The target was a DUF3253 domain-containing protein from Acidisoma, with the sequence: MDELNGQVEATETAADAGAEKKLNSYEAAILLMVAKTEGGKSITPADVAMSLSENWRPVLHHVRAAARRLAEQGLIEILRHGKPVEPAAMKGVIRLRLKQSS

The starting nanobody, numbered sequentially along its chain, was: QVQLQESGGGLVQAGGSLRLSCAASGSISSIYEMGWYRQAPGKEREQVAGISVLNRTHYADSVKGRFTISRDNDTVYLQMNSLKPEDTAVYYCAATVVRLTRGVTLVTYWGQGTQVTVSS

Here is the predicted structure of the unmutated complex.
């Protein structure tokens, strides 16, 4: 995928006003992975952490924090037992997926 | 909005070593991966090595054991040892960025390229 593939990417100016957010690397990794996951399927924080580091367990809390921030922004859903939960209530085993439109 | 500046290419005898450097600047906070690609005349550009923001690395089979990618903040290095004439190519630094506009997309930024020539 090239710089111009898919979409003409936004400049730092307001090319798509109100849509652009600055992402850190953990947030970017989550969004990439959930966006590549088809059919409304979900992934785990461990899946994201493993994509970033061979020694992924220490990274896991950073991924979970990033997932919380993305969910608070309405970009992803955090799931427990297959059901969306509020970001503030995320505990234990969770899964992540891209927020469905409608 | 990411600029990449490569350096360190040149002419070297077979068996020799070179170290390439790539400094990233601009909107670098969203970089997902950095890496090196190469393109020899008449061939397609191929990925040589990549490194994630947390130093997960990967290499093309043709360079494993000879090349090492590393990262120091926004600068990425490629140490190339035991160079062979078939390593002769233009080497490009690349940075992959995730954009959130009308969906999640990957954008790859490229450096200008640096020539590596390995003579026999």
């Amino acid at each position: 995928m090239d710089e111009l593939n898919g979409q003409v990417e936004a400049t730092e100016t307001a090319a798509d006003a109100g849509a652009e957010k600055k992402l850190n690397s953990y947030e970017a990794a989550i969004l990439l992975m959930v966006a590549k996951t088809e059919g409304g399927k979900s992934i785990t924080p461990a899946d994201v952490a493993m994509s970033l580091s061979e020694n992924w367990r220490p990274v896991l809390h950073h991924v979970r924090a990033a997932a919380r921030r993305l969910a608070e922004q309405g970009l992803i859903e955090i799931l427990r037992h297959g059901k969306p939960v509020e970001p503030a209530a995320m505990k234990g085993v969770i899964r992540l997926r891209l927020k469905q439109s409608s | 909005q990411v600029q990449l500046q490569e350096s360190g290419g040149g002419l070297v005898q077979a068996g020799g070593s070179l170290r390439l450097s790539c400094a990233a600047s601009g909107s670098i906070s969203s970089i997902y991966e950095m890496g090196w690609y190469r393109q020899a005349p008449g061939k397609e550009r191929e990925q040589v090595a990549g490194i994630s923001v947390l130093n997960r690395t990967h290499y093309a089979d043709s360079v494993k054991g000879r090349f090492t990618i590393s990262r120091d903040n926004d600068t990425v290095y490629l140490q190339m040892n035991s160079l062979k004439p078939e390593d002769t190519a233009v080497y490009y630094c690349a940075a992959t960025v995730v954009r959130l506009t009308r969906g999640v997309t990957l954008v790859t930024y490229w450096g200008q390229g640096t020539q590596v020539t390995v003579s026999s």

All structures and effects on binding described here were computed, not measured, and reflect how a predictive model judged the interface.

## Trial 1: Position 104

Changing valine 104 to phenylalanine, in CDR3, left computed binding about the same. The valine had rested against target Leu31, and the ring extended this to target Ala35 and Leu98. The pose shifted, bringing binder Tyr32 against target Leu52. The added hydrophobic contact brought no net benefit, and the starting design remained the reference, the best design so far.

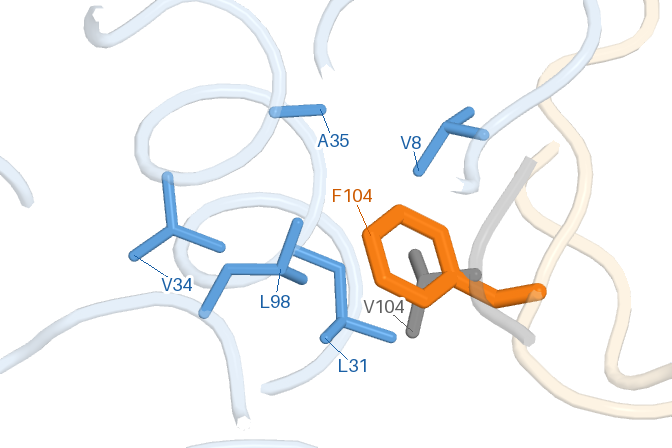
Valine 104 to phenylalanine near target Leu31, Ala35 and Leu98, with the old binder laid onto the new pose (old side chain gray, new orange, target blue). Only one of the repeated predictions is pictured each time, with dashes for its possible hydrogen bonds; only those that persist from model to model count as bonds in the text.

## Trial 2: Positions 27, 29, 52 and 109

Serine 27 to asparagine, serine 29 to aspartate, serine 52 to tyrosine and tyrosine 109 to phenylalanine together ranked lower, and the variant could not be placed reliably. Binder Ser27 and Tyr109 had lacked stable partners, and Ser29 had only grazed target Lys22. Binder Ser52, in CDR2, had touched target Leu52 and hydrogen-bonded to its backbone. A bulky tyrosine might not preserve that close bond, but no edit could be blamed individually. None was kept.

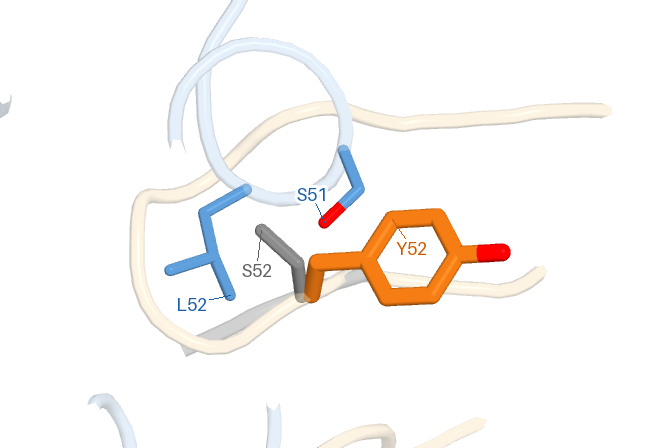
Serine 52 to tyrosine beside target Ser51 and Leu52, with the variant laid onto the earlier pose.

## Trial 3: Position 30

The edit of serine 30 to isoleucine, in CDR1, was disfavored by the calculation and dropped. The serine had held no consistent target contact, yet the variant's pose became uncertain. Lost contacts could not explain this; the larger, branched side chain may have disturbed the loop.

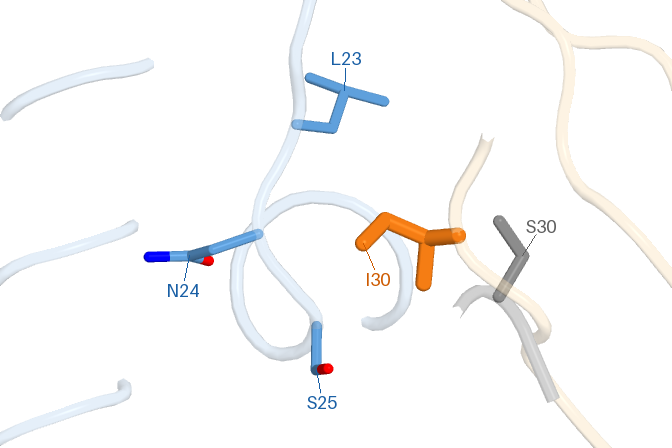
Serine 30 to isoleucine near target Leu23, Asn24 and Ser25.

## Trial 4: Position 30

With serine 30 changed to valine, computed binding went down, again without a dependable pose. Valine and isoleucine are both hydrophobic and branch close to the backbone, so the loop perhaps needed serine's small size or polarity. Serine stayed.

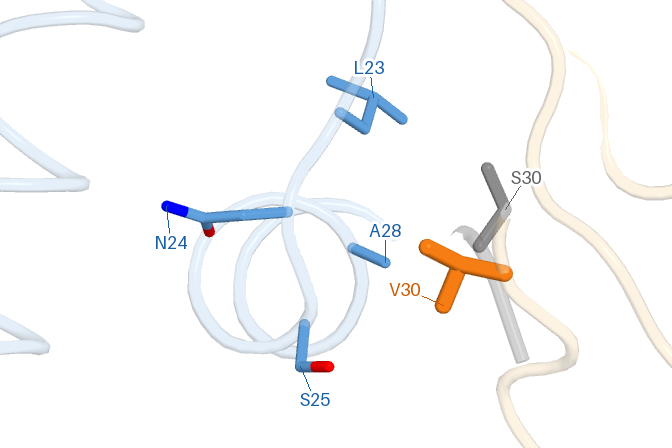
Serine 30 to valine near target Leu23, Asn24, Ser25 and Ala28.

## Trial 5: Position 54

Leucine 54 to phenylalanine, in CDR2, was predicted to weaken binding. The leucine had nestled against target Tyr26 and Leu52, whereas the variant found no convincing placement. Both side chains are hydrophobic, which suggested that the rigid ring was the wrong shape for this spot. Leucine was retained.

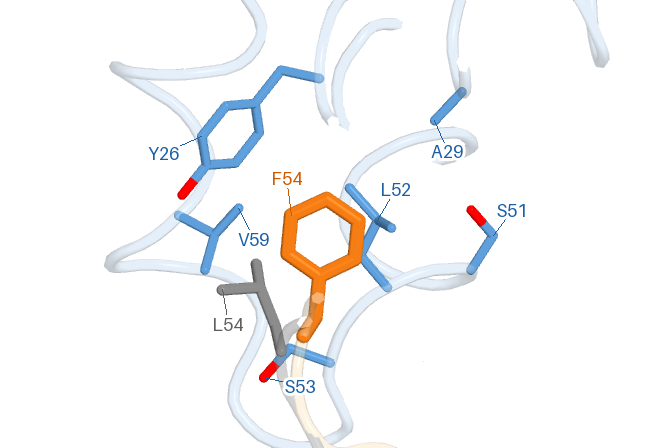
Leucine 54 to phenylalanine near target Tyr26, Leu52 and Val59, with the variant laid onto the earlier pose.

## Trial 6: Position 101

Threonine 101 to arginine, in CDR3, ranked level with the reference. The threonine had brushed target Asp16, Ala19 and Glu20; in a shifted pose, the arginine only skimmed Glu20. A positive charge might have suited this acidic stretch, but no salt bridge formed, and the edit was not adopted.

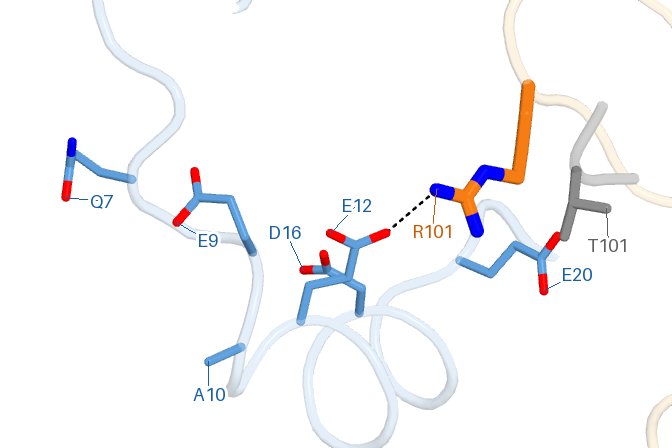
Threonine 101 to arginine near target Glu12, Asp16 and Glu20.

## Trial 7: Position 100

Computed binding went up when leucine 100, in CDR3, was changed to valine. The valine kept the leucine's contacts with target Leu23 and Leu75 and also met target Lys21, with a hydrogen bond joining their backbones. Shorter and inclined toward extended conformations, valine may have let the two chains draw together. This variant became the reference.

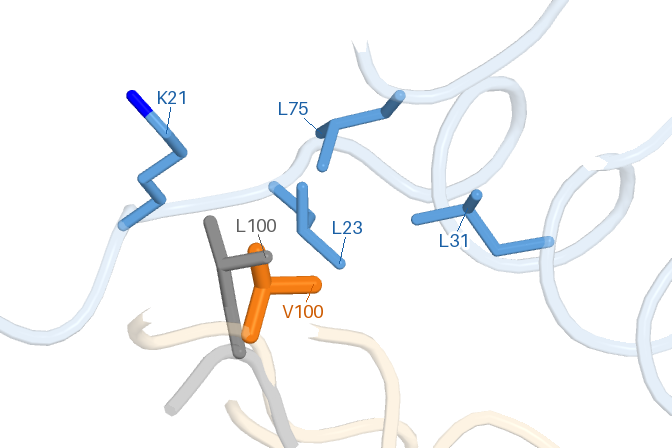
Leucine 100 to valine among target Lys21, Leu23 and Leu75, with the old binder laid onto the new pose.

## Trial 8: Position 32

Tyrosine 32 to isoleucine, in CDR1, ranked far higher. The tyrosine had leaned on target Ala28, while the isoleucine lay across Ser25, Ala28 and Ala29 of the same helix. Such small residues leave a shallow surface, which a compact aliphatic group probably fitted more closely than a long ring with a polar tip. The edit was carried forward.

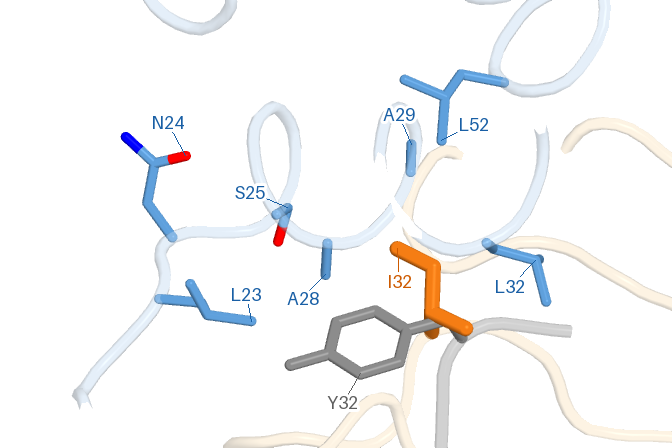
Tyrosine 32 to isoleucine against target Ser25, Ala28 and Ala29.

## Trial 9: Position 101

The calculation strongly disfavored threonine 101 to glutamate. In the reference, the threonine sat against target Glu20; the glutamate met target Gly18 instead, and the pose moved. Binder Arg99 lost target Glu20, binder Val98 lost target Leu23, and binder Ile32 exchanged target Ser25 for Leu32. Repulsion from target Asp16 and Glu20 was a plausible cause, since arginine had been tolerated here. Threonine remained.

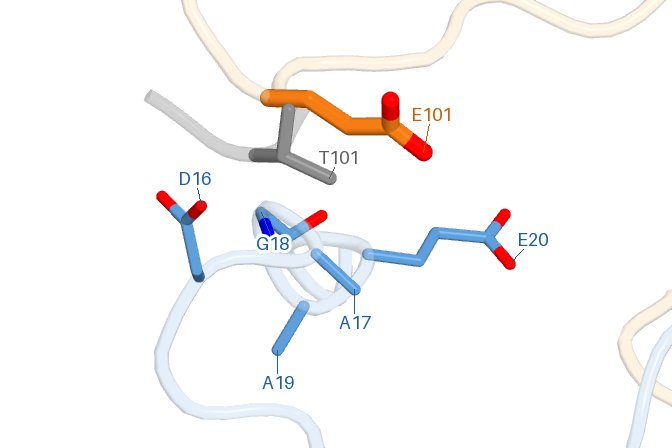
Threonine 101 to glutamate near target Asp16, Gly18 and Glu20.

## Trial 10: Positions 52, 53, 55 and 56

Serine 52 to threonine, valine 53 to phenylalanine, asparagine 55 to glycine and arginine 56 to lysine, all in CDR2, were jointly predicted to strengthen binding. Binder Thr52 preserved the hydrogen bond to the backbone of target Leu52. Where the valine had only grazed target Ser25 and Leu52, Phe53 settled against both and against Tyr26. Gly55, like the asparagine, hardly met the target. Lys56 kept the hydrogen bond to the backbone of target Met50 and the contacts with target Leu52, Ser53 and Glu54, but gave up target Ser51 and a backbone bond to Leu52.

Elsewhere, the backbones of binder Ser29 and Ile31 gained hydrogen bonds to target Ser25. Binder Ile32 traded target Ser25 for Leu32, and binder Val98 and Val100 left target Leu23. The ring's fuller packing may have helped, but the credit belonged to the set, which entered the reference whole.

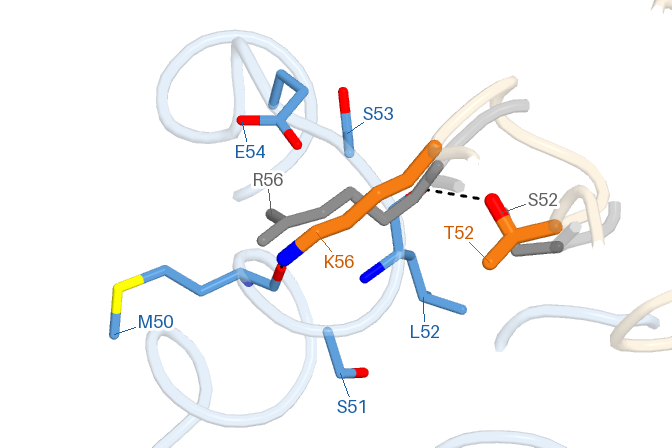
Arginine 56 to lysine and serine 52 to threonine along target Met50 to Glu54.

## Trial 11: Position 58

Histidine 58 to asparagine, in CDR2, made no appreciable difference to computed binding. Neither side chain engaged the target consistently, so there was apparently little to gain or lose. Histidine was kept.

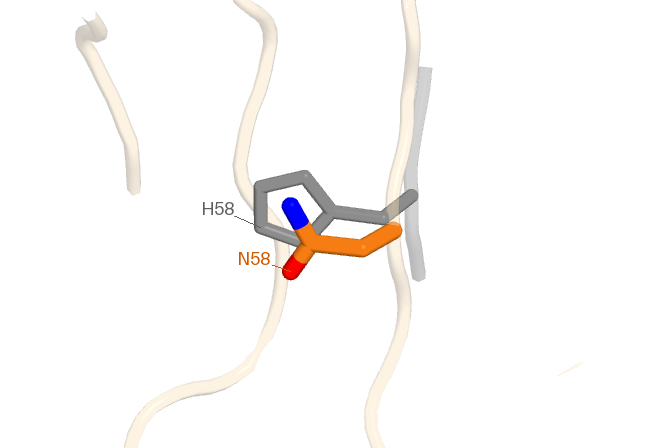
Histidine 58 to asparagine, with no target residue close enough to draw.

## Trial 12: Position 53

Phenylalanine 53 to glutamine sent computed binding sharply down. The glutamine touched and hydrogen-bonded to target Ser25 but abandoned target Tyr26 and Leu52. Binder Ile32 also lost target Ala29, while binder Trp110 picked up target Gly6. The polar bond seemed a poor substitute for a ring lying against hydrophobic side chains, and the edit was discarded.

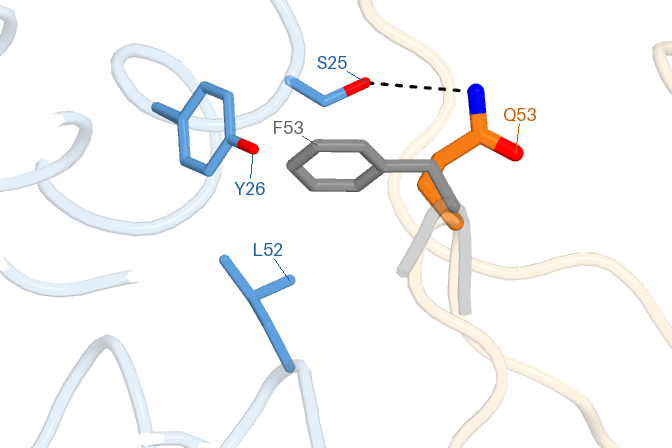
Phenylalanine 53 to glutamine beside target Ser25, Tyr26 and Leu52.

## Trial 13: Position 58

The calculation was indifferent to histidine 58 to lysine. Like histidine and asparagine, lysine found no lasting partner on the target, suggesting a position too peripheral for its charge to matter. The reference stood.

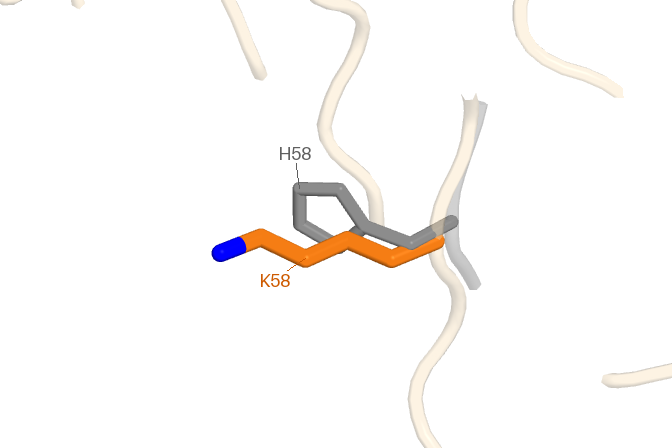
Histidine 58 to lysine, with no target residue within drawing range.

## Trial 14: Position 53

Phenylalanine 53 to leucine ranked far lower and was set aside. The leucine retained target Ser25 but reached neither Tyr26 nor Leu52. As the pose shifted, binder Ile31 lost its hydrogen bond to target Ser25 and binder Ile32 lost target Ala29, although binder Val100 regained target Leu23. Hydrophobicity alone appeared insufficient without the ring's reach and flat face.

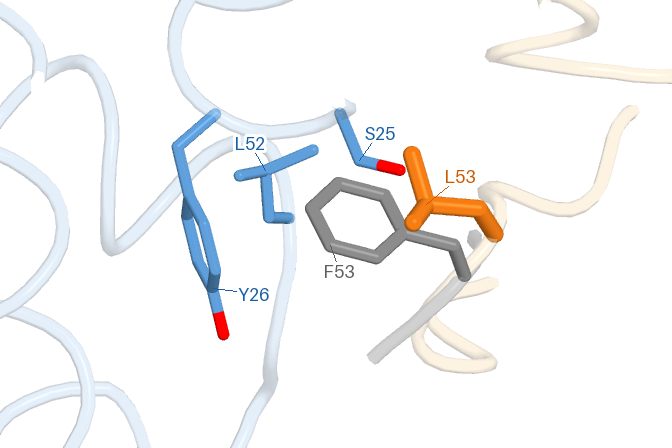
Phenylalanine 53 to leucine beside target Ser25, Tyr26 and Leu52.

## Trial 15: Positions 52, 99, 105 and 109

Combining threonine 52 to aspartate, arginine 99 to asparagine, threonine 105 to aspartate and tyrosine 109 to leucine was predicted to weaken binding greatly, and left the pose unresolved. In the reference, binder Thr52 bonded to the backbone of target Leu52, while binder Arg99, Thr105 and Tyr109 touched target Glu20, Thr13 and Val8, respectively. The set made the binder more negative opposite an acidic stretch, and aspartate normally cannot donate a hydrogen bond as threonine does. Either could have contributed, but the effects were not separable. No edit was carried forward.

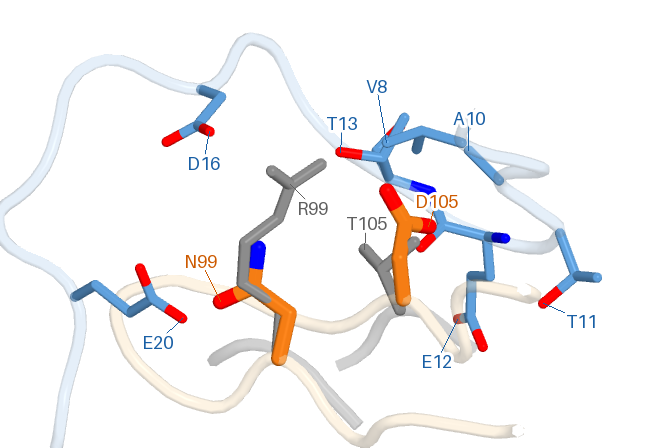
Arginine 99 to asparagine and threonine 105 to aspartate near target Thr13, Asp16 and Glu20, with the variant laid onto the earlier pose.

## Trial 16: Position 53

Phenylalanine 53 to tryptophan was heavily disfavored by the calculation. The larger ring kept target Ser25, Tyr26 and Leu52 and added Ala29, and binder Lys56 gained a salt bridge with target Glu54. However, binder Ile32 lost target Ala29, and binder Ile31 lost its hydrogen bond to target Ser25. Tryptophan probably crowded CDR1 away from the helix. Phenylalanine stayed in place.

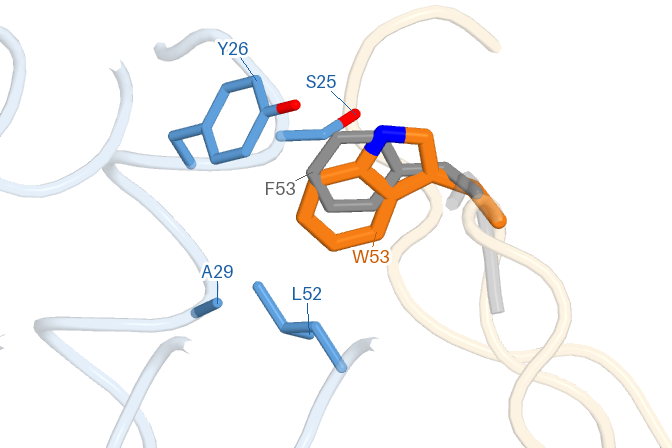
Phenylalanine 53 to tryptophan against target Ser25, Tyr26, Ala29 and Leu52.

## Trial 17: Position 106

Leucine 106 to proline, in CDR3, ranked higher and joined the reference. Both residues rested against target Leu32, so the contacts did not account for the gain. Proline restricts the backbone and may have steadied the loop while preserving a hydrophobic contact.

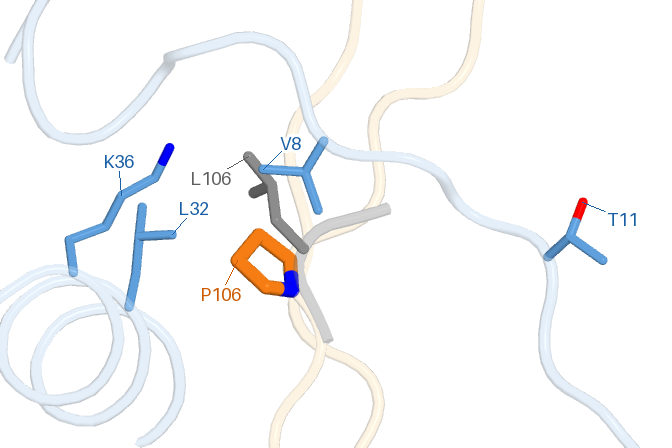
Leucine 106 to proline near target Leu32 and Lys36.

## The resulting design

The best design combined the edits of trials 7, 8, 10 and 17. It ranked far higher than the start, with a confidently predicted interface and this sequence: QVQLQESGGGLVQAGGSLRLSCAASGSISSIIEMGWYRQAPGKEREQVAGITFLGKTHYADSVKGRFTISRDNDTVYLQMNSLKPEDTAVYYCAATVVRVTRGVTPVTYWGQGTQVTVSS

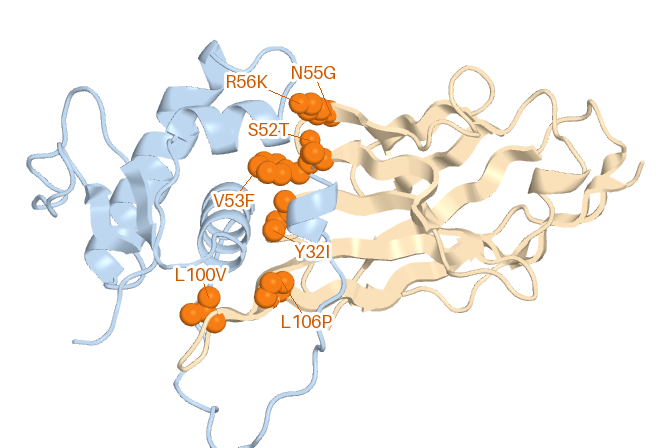
The final complex, with the target pale blue, the binder pale orange and side chains differing from the start as orange spheres.

## What the predictions favored

The predictions favored closely fitted hydrophobic side chains along the target helix from Ser25 to Ala35. Binder Ile32 covered target Ala28, Ala29 and Leu32, with binder Val98, Val104 and Pro106 on the same helix and the CDR1 backbone bonded to target Ser25. Between target Tyr26 and Leu52, the calculation preferred phenylalanine at binder position 53 and leucine at 54.

Hydrogen bonds to the target's backbone flanked this core. They came from a small hydroxyl residue at binder position 52 (to target Leu52), a long basic residue at 56 (to target Met50) and the backbone of a compact valine at 100 (to target Lys21).

The predictions argued against glutamine, leucine or tryptophan at binder position 53, phenylalanine at 54, branched hydrophobic residues at 30 and negative charge at 101. The substitutions at 58, arginine at 101 and extra bulk at 104 offered no computed benefit. Added contacts were no guarantee of a higher rank, especially when neighboring residues lost their own.